The starting design is a 63-residue minibinder that lays two helices against a glutaredoxin-like domain protein. All structures here are models, and every effect on binding is a computed estimate that no experiment has tested.

Target sequence: MAILSDQNRGDVEEVFAEMTDEVTAYVFTDDCEYCEDTVELNEELAELSDLYTLEVHDLDSELAEQYDADRYGSGPVTILTDGELEGVQYFGIPSGQEFGAYVRDIVAVSTGETGLDDDIKAELAEIDEPVNIKVFVTLTCPHCPRAVETAHKFAMENDNITSEMVEAQEYMELSQEFGVQGVPQVNINDHDGEFTGAQPEPQFLEQVKNALN

Starting binder: RKLSVNEFYEIFHKIMEEIRRRVVDFLREKGLEEKIEEFEEEFHRFMFKLEPYVHELYRLYRQ

Here is the predicted structure of the unmutated complex.
């Protein structure tokens, strides 16, 4: 119970006070470097609200197979769910600069409120084919959290969309496969779409739509 | 006492942000505003190149 400072606990408690419905974090682990830290981070968050529940599963478990959670070869893998949602995913520890975005994602899953403009929601609702969004990040990247939050908001608005935070140091082989030389880098359906930098929500959506054409 | 993972990365972030801010302020002070965008782009690339070292430092620290 030593991951969060007293100040950070207070800040999280204020944000978690906005939660309305139960959120479960499925955390899939193996013998990875940040697996214990990821579990401890989530254990501490779960103590701050009765609405946030942590479930730790092995990366080779039946539940991990259901989500194909081992697809990049190692943990930690986190999926945030309200019982129906599957597309809000994290490959790597959501710490450092990503921590604030992680806490806000938990609240957004709880409330069902993404904050996206209505016209963006309407355009997302028109997408009727599978979309995978990878957002490559590092834990010190100050612009990465915005890209991750936008991608996860899109996944919350349409169940055809799966959005993955991918921590580039923990997933070096995957990052090299996608040619990551700076973050945030966003890949849509692998190489069908690619851009770098944290783009505003309308431009991010346009990149998604372009990748589908 | 040892820093948490969040505290470790927050300290690094604060140091690097202070460096970035001071360089930007210096460029403005010298009337070189046109170079700020180029500097911030190169600073961002530099930060990405540092990440393996920051990652390794944390790994050794927590041991």
């Amino acid at each position: 119970m030593a991951i969060l400072s007293d100040q950070n606990r207070g800040d999280v408690e204020e944000v978690f006070a906005e939660m309305t419905d139960e959120v479960t974090a499925y955390v899939f682990t193996d013998d990875c470097e940040y697996c214990e830290d990821t579990v401890e981070l989530n254990e501490e968050l779960a103590e701050l609200s009765d609405l946030y529940t942590l479930e730790v599963h092995d990366l080779d478990s039946e539940l991990a197979e259901q989500y194909d959670a081992d697809r990049y070869g190692s943990g930690p893998v986190t999926i945030l769910t309200d019982g129906e949602l599957e597309g809000v995913q994290y490959f790597g520890i959501p710490s450092g600069q990503e921590f604030g975005a992680y806490v806000r994602d938990i609240v957004a899953v709880s409330t069902g409120e993404t904050g996206l403009d209505d016209d963006i929601k309407a355009e997302l609702a028109e997408i009727d084919e599978p979309v995978n969004i990878k957002v490559f990040v590092t834990l010190t990247c100050p612009h990465c959290p915005r890209a991750v939050e936008t991608a996860h908001k899109f996944a919350m608005e349409n169940d055809n969309i799966t959005s993955e935070m991918v921590e580039a140091q923990e997933y070096m082989e995957l990052s090299q496969e996608f040619g990551v030389q700076g973050v945030p880098q966003v890949n849509i359906n692998d190489h069908d779409g690619e851009f770098t930098g944290a783009q505003p929500e309308p431009q991010f959506l346009e990149q998604v739509k372009n990748a589908l054409n | 006492r040892k820093l948490s993972v969040n505290e470790f990365y927050e300290i690094f972030h604060k140091i690097m942000e202070e460096i970035r801010r001071r360089v930007v302020d210096f460029l403005r002070e010298k009337g070189l505003e046109e170079k700020i965008e180029e500097f911030e782009e190169e600073f961002h690339r530099f930060m990405f190149k540092l990440e393996p070292y920051v990652h390794e430092l944390y790994r050794l620290y927590r041991q």

The binder's first helix meets the target loops around S95 and T140, while binder S4, just ahead of it, holds target I3. The second helix runs from the target's V180 to V183 loop, past Q169, to the acidic E33 and D37. Each step swaps residues in the current lead, the best binder so far, which at first is this design.

## Step 1: Position 48

The swap is F to L at position 48, where the ring lies against target T138 and V180 through V183. Engagement with the target likely fades. The variant has no reliable modeled placement, but leucine may be too small to cover this patch. F48 stays.

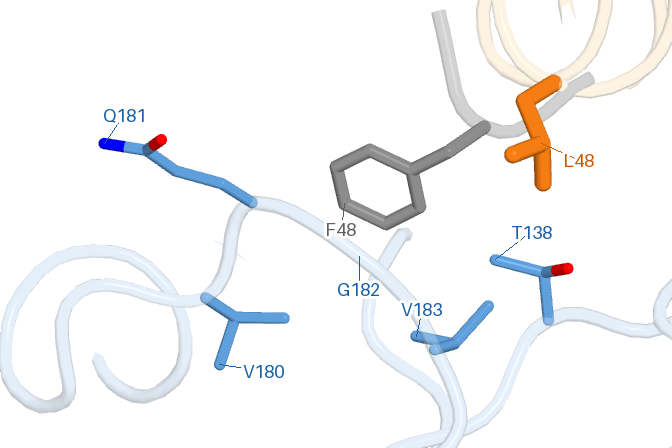
F to L at position 48, with the old side chain in gray, the new one in orange, and target T138 and V180 through V183 in blue. These views use one predicted model apiece and draw its polar contacts as dashes; the text goes by what most predictions agree on, which may be fewer bonds.

## Step 2: Positions 54 and 55

V to L at position 54 comes with H to N at position 55. V54 has no consistent target contact, while H55 hydrogen bonds to target E33 and touches Y34 and Q169. The pair is predicted to weaken binding and is dropped. No clear pose emerges; losing the histidine's contacts is a plausible cause, though neither swap is tested alone.

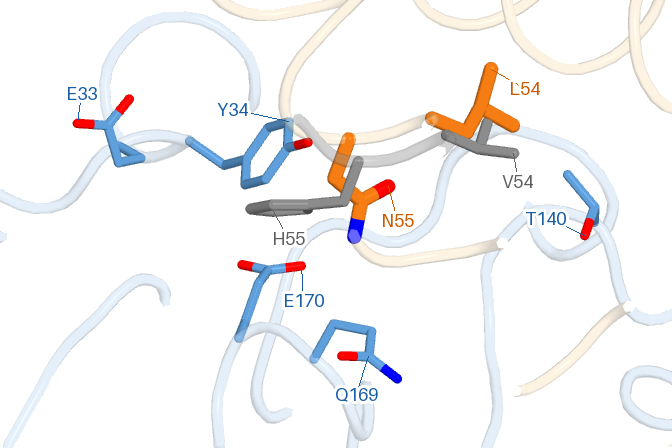
V to L at position 54 and H to N at position 55, with target E33, Y34 and Q169.

## Step 3: Position 6

N to K at position 6 replaces an amide that hydrogen bonds to target S95 and the G96 backbone and rests on F99. This is likely a poorer binder than the current lead, which stands. Its placement is uncertain, but a long, charged side chain may fit badly where a neutral amide sat.

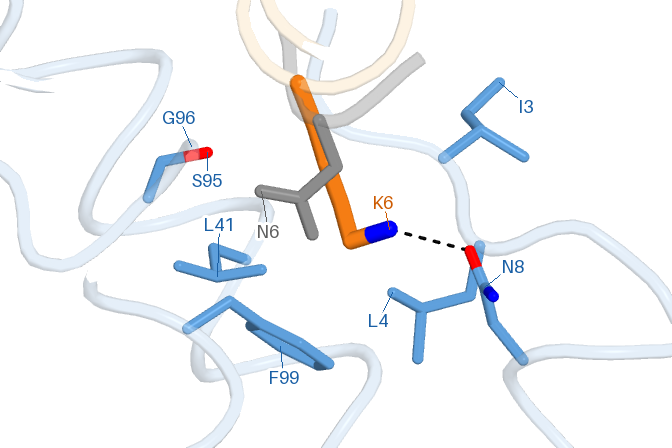
N to K at position 6, with target S95, G96 and F99.

## Step 4: Positions 52 and 62

P to L at position 52 is paired with R to N at position 62. P52 touches target Q169, and R62 forms a salt bridge with target D37. The swaps are thought to leave the binder far less able to bind, and neither is kept. Without a dependable pose, added bulk near Q169 and the missing charge both remain possible causes.

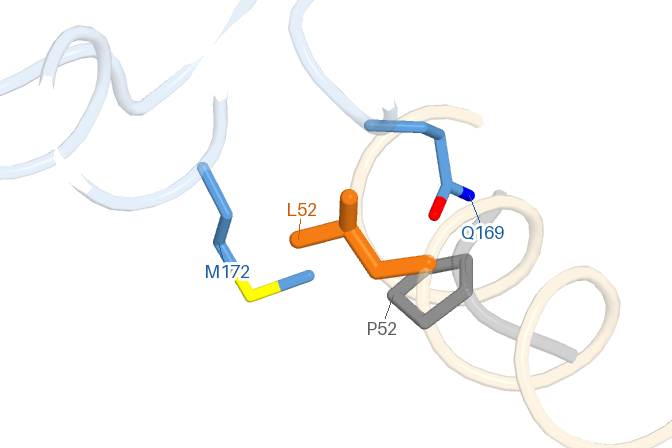
P to L at position 52, with target Q169 and M172.

## Step 5: Positions 52 and 54

P to L at position 52, beside target Q169, now comes with V to F at position 54, which has no regular target partner. Engagement likely fades sharply, and the current lead stands. The model cannot place this variant confidently either. Two large setbacks sharing L52 cast suspicion on it, although the accompanying swaps could contribute.

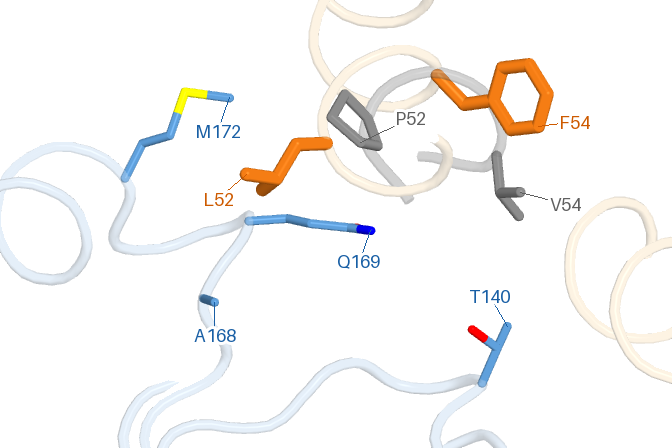
P to L at position 52 and V to F at position 54, with target T140, Q169 and M172.

## Step 6: Position 51

E to T at position 51 removes a glutamate that hydrogen bonds to target T138 and T140, touches Q169 and sits near the like-charged E167. Predicted binding stays about as it is, so E51 remains. Threonine touches only target T138. Relief from charge repulsion may offset the lost hydrogen bonds.

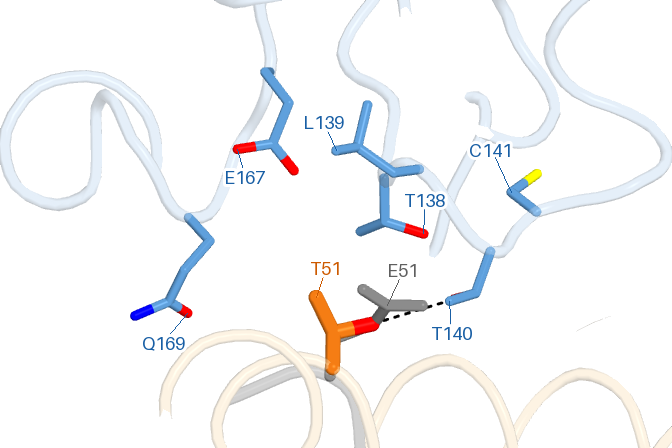
E to T at position 51, with target T138, T140, E167 and Q169.

## Step 7: Position 12

F to K at position 12 replaces a ring resting on target T140. The result is likely a poorer binder than the current lead, and F12 is retained. No trustworthy pose is available, but lysine may supply less nonpolar packing, either against the target or within the binder.

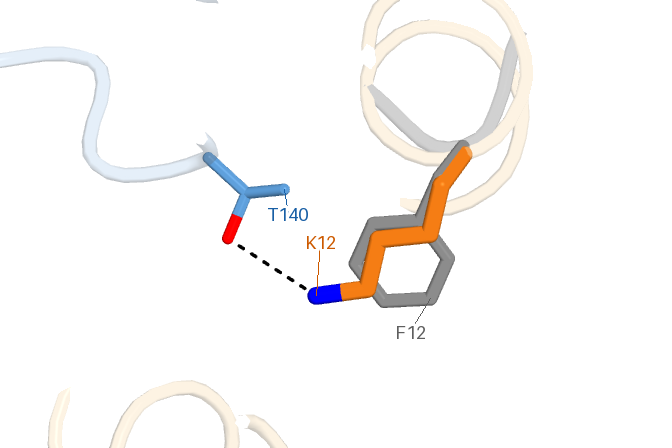
F to K at position 12, with target T140.

## Step 8: Position 9

Y to R at position 9 changes a residue that hydrogen bonds to target Y34 and lies against L139 and T140. The variant is thought to be less able to bind and is set aside. Its contacts are unresolved, though a charged group is probably a poor neighbor for the target's nonpolar L139.

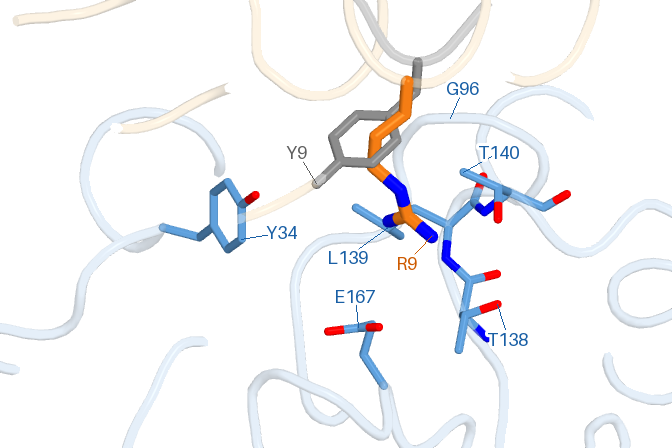
Y to R at position 9, overlaid on the earlier design's pose, with target Y34, L139 and T140.

## Step 9: Position 6

N to Q at position 6 lengthens the amide side chain that meets target S95, G96 and F99. Engagement likely intensifies, and this variant becomes the current lead. Glutamine keeps the same hydrogen bonds and packing partner, while binder V5 loses its contact with target S95. The contacts alone do not explain the gain; the extra methylene may let the amide reach its partners with less strain.

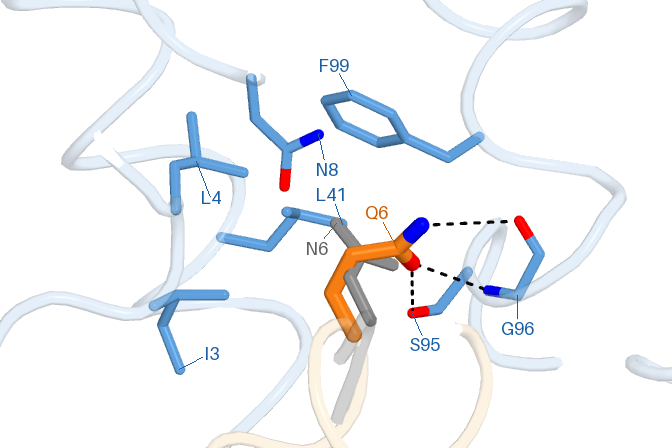
N to Q at position 6, with target S95, G96 and F99.

## Step 10: Position 9

Y to K at position 9 removes a tyrosine that now touches target G96 as well as L139 and T140, and hydrogen bonds to Y34. The swap is predicted to weaken binding greatly, so Y9 stays. The pose is uncertain, but together with the arginine result, this suggests that the site prefers a ring to a flexible, positive side chain.

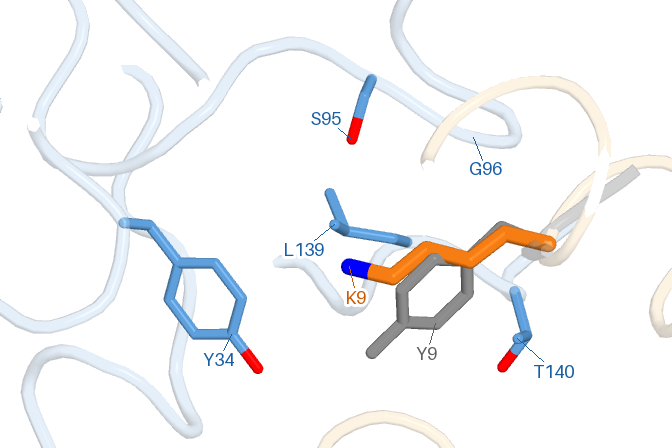
Y to K at position 9, with target Y34, G96, L139 and T140.

## Step 11: Position 16

M to R at position 16 changes a residue with no lasting target contact. This is likely a better binder than the current lead and takes its place. Arginine hydrogen bonds to both the side chain and backbone of target T140 and touches P142, while binder Y9 loses contact with target G96. Arginine's reach and hydrogen bond donors probably give the helix an extra anchor on this loop.

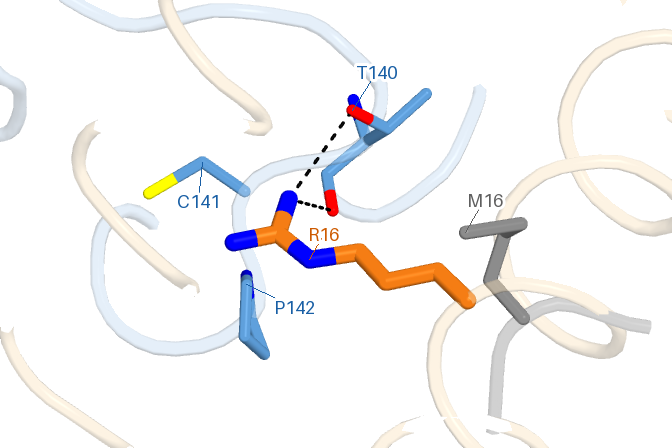
M to R at position 16, with target T140, C141 and P142.

## Step 12: Position 4

S to D at position 4 replaces a serine that touches target I3 and hydrogen bonds to its backbone. The variant is thought to be far less able to bind, so S4 stays. Aspartate still touches I3 but loses the hydrogen bond, and binder V5 trades contact with target I3 for S95. A carboxylate cannot donate a hydrogen bond as a hydroxyl can, which may explain the cost.

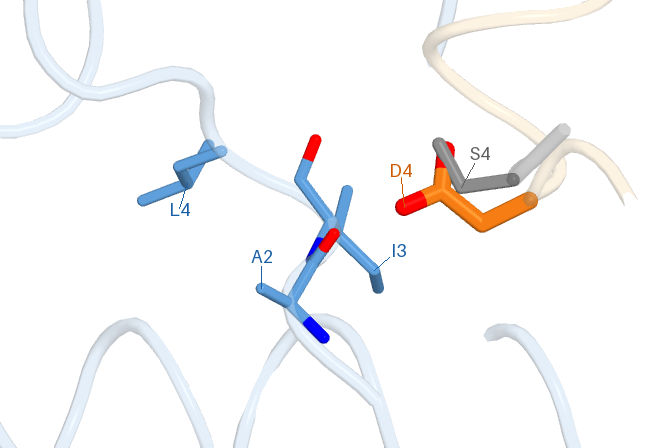
S to D at position 4, with target A2, I3 and L4.

## Step 13: Positions 48 and 62

F to R at position 48 accompanies R to K at position 62. F48 covers target T138 and V180 through V183; R62 pairs with target D37 and hydrogen bonds to the E33 backbone. Engagement likely falls steeply, and both swaps are dropped. No reliable pose results. Since lysine preserves the charge at 62, replacing the ring at 48 seems the likelier cause, though it is not isolated.

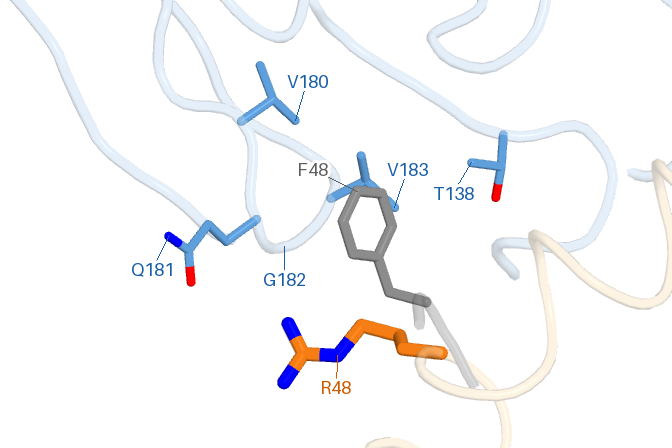
F to R at position 48, with target T138 and V180 through V183.

## Step 14: Positions 16 and 48

R to W at position 16 joins F to L at position 48. R16 holds target T140 and P142, and F48 spans target T138 and V180 through V183. Together the swaps are predicted to weaken binding greatly, and the current lead stands.

Tryptophan finds no stable contact, and leucine only grazes target V183. Among other shifts, binder H44 loses its hydrogen bond to the V183 backbone, while binder E51 gains one to the T140 backbone. Two anchors appear to loosen at once.

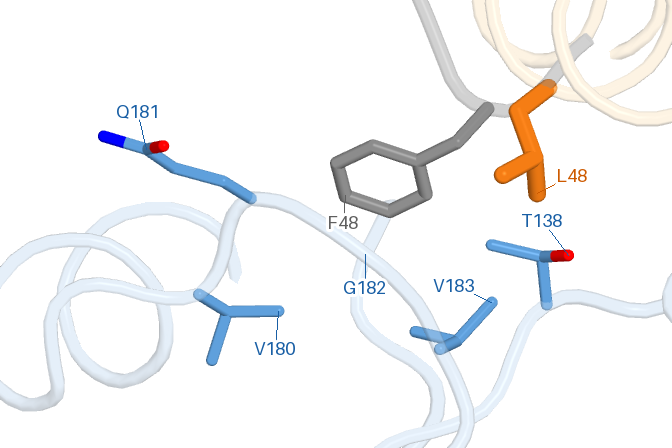
F to L at position 48, with target T138 and V180 through V183.

## Step 15: Positions 9 and 48

Y to F at position 9 comes with F to Y at position 48. Y9 hydrogen bonds to target Y34 and touches L139 and T140, while F48 covers target T138 and V180 through V183. The result is likely a better binder and becomes the current lead.

F9 retains only the L139 contact, and Y48 adds target A168. Binder H13 now touches target T140 and P142 and hydrogen bonds to the T140 backbone, while binder H44 loses its bond to V183. The first helix may sit more snugly, but this step alone cannot credit either swap.

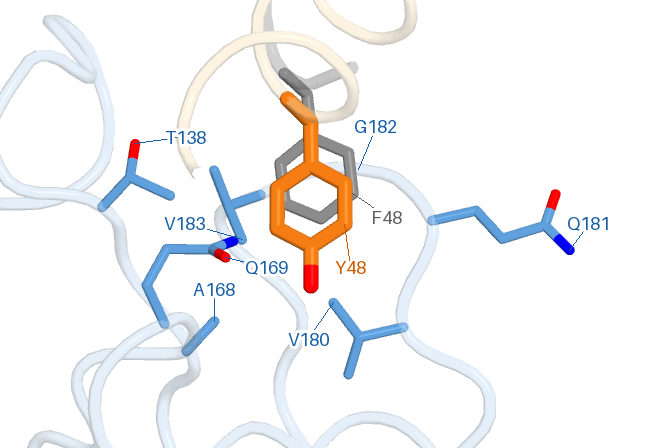
F to Y at position 48, with target T138, A168 and V180 through V183.

## Step 16: Positions 6 and 16

Q to V at position 6 is combined with R to L at position 16. Q6 hydrogen bonds to target S95 and G96, and R16 to target T140. The variant is thought to be less able to bind and is not kept. V6 touches target F99 and bonds to S95 through its own backbone, while L16 merely brushes T140. Losing polar side chains at both sites probably contributes, in unknown shares.

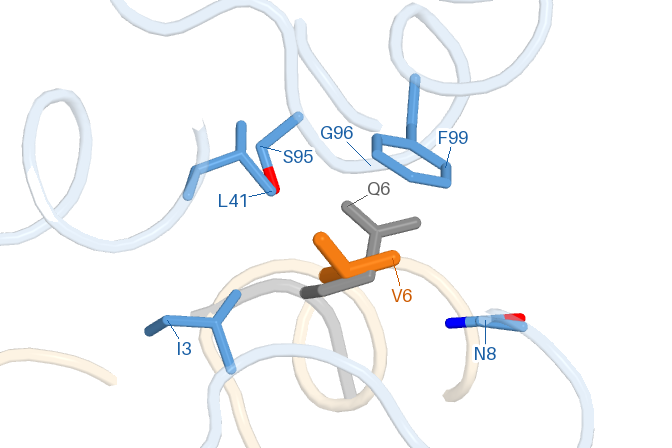
Q to V at position 6, with target S95, G96 and F99.

## Step 17: Positions 6 and 62

Q to F at position 6 comes with R to N at position 62. Q6 meets target S95, G96 and F99, and R62 now forms salt bridges with target E33 and D37. Engagement likely fades, so the current lead stays. F6 lies against target N8, G96 and F99 without the amide's hydrogen bonds, and N62 has no steady partner. A new hydrogen bond from binder E10 to target Q97 apparently cannot cover the combined losses.

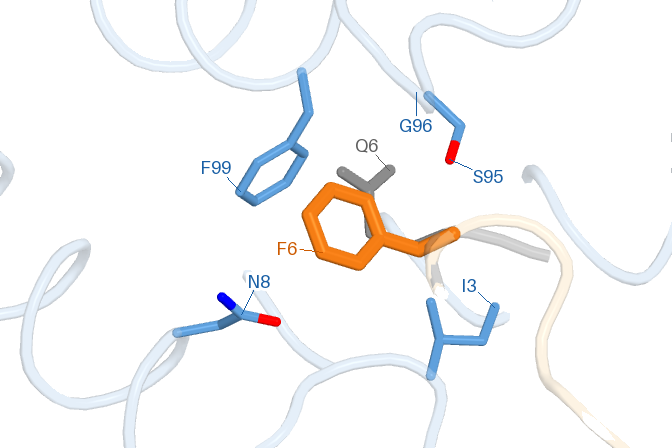
Q to F at position 6, with target N8, G96 and F99.

## Step 18: Position 48

Y to F at position 48 removes the hydroxyl from the ring covering target T138, A168 and V180 through V183. Predicted binding is about unchanged, and Y48 stays. Phenylalanine touches the same residues, while binder E51 comes close to the like-charged target E167. The hydroxyl appears dispensable, which points to F9 as the main source of the gain in step 15.

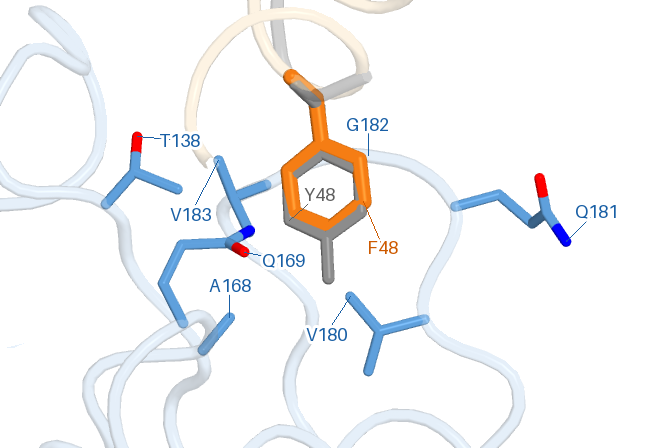
Y to F at position 48, with target T138, A168 and V180 through V183.

## What the target favors

The best design overall: RKLSVQEFFEIFHKIREEIRRRVVDFLREKGLEEKIEEFEEEFHRFMYKLEPYVHELYRLYRQ

It differs from the start by N to Q at position 6, Y to F at position 9, M to R at position 16 and F to Y at position 48. It is predicted to bind far better than the start, and its interface is modeled with confidence.

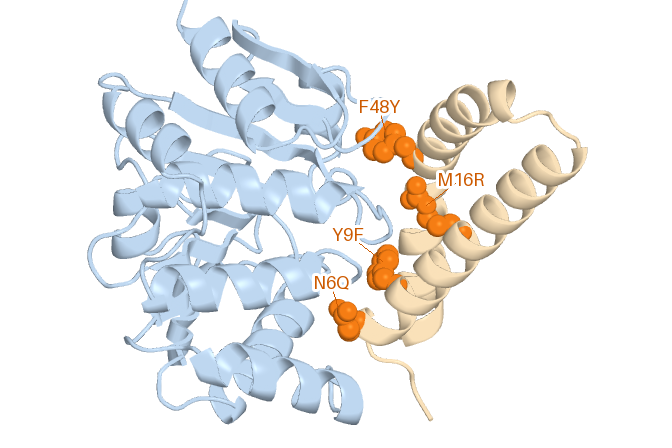
The final complex, with the target in pale blue, the binder in pale orange and the side chains that differ from the start as orange spheres.

In and just ahead of the binder's first helix, the predictions favor well-placed hydrogen bonding groups: serine at 4 for the target's I3 backbone, glutamine at 6 for S95 and G96, and arginine at 16 for T140. Between them they favor rings, with phenylalanine at 9 against target L139 and phenylalanine retained at 12.

On the second helix, they favor either phenylalanine or tyrosine at 48 to cover the target's V180 to V183 loop. Paired swaps give less direct support for keeping proline at 52 near target Q169, histidine at 55 against Y34, and arginine at 62 beside the acidic E33 and D37. Position 51 accepts glutamate or threonine. The predictions argue against aspartate at 4, positive charge at 6, 9 or 12, and loss of the ring at 48, and more tentatively against leucine at 52 and nonpolar replacements at 6 and 16.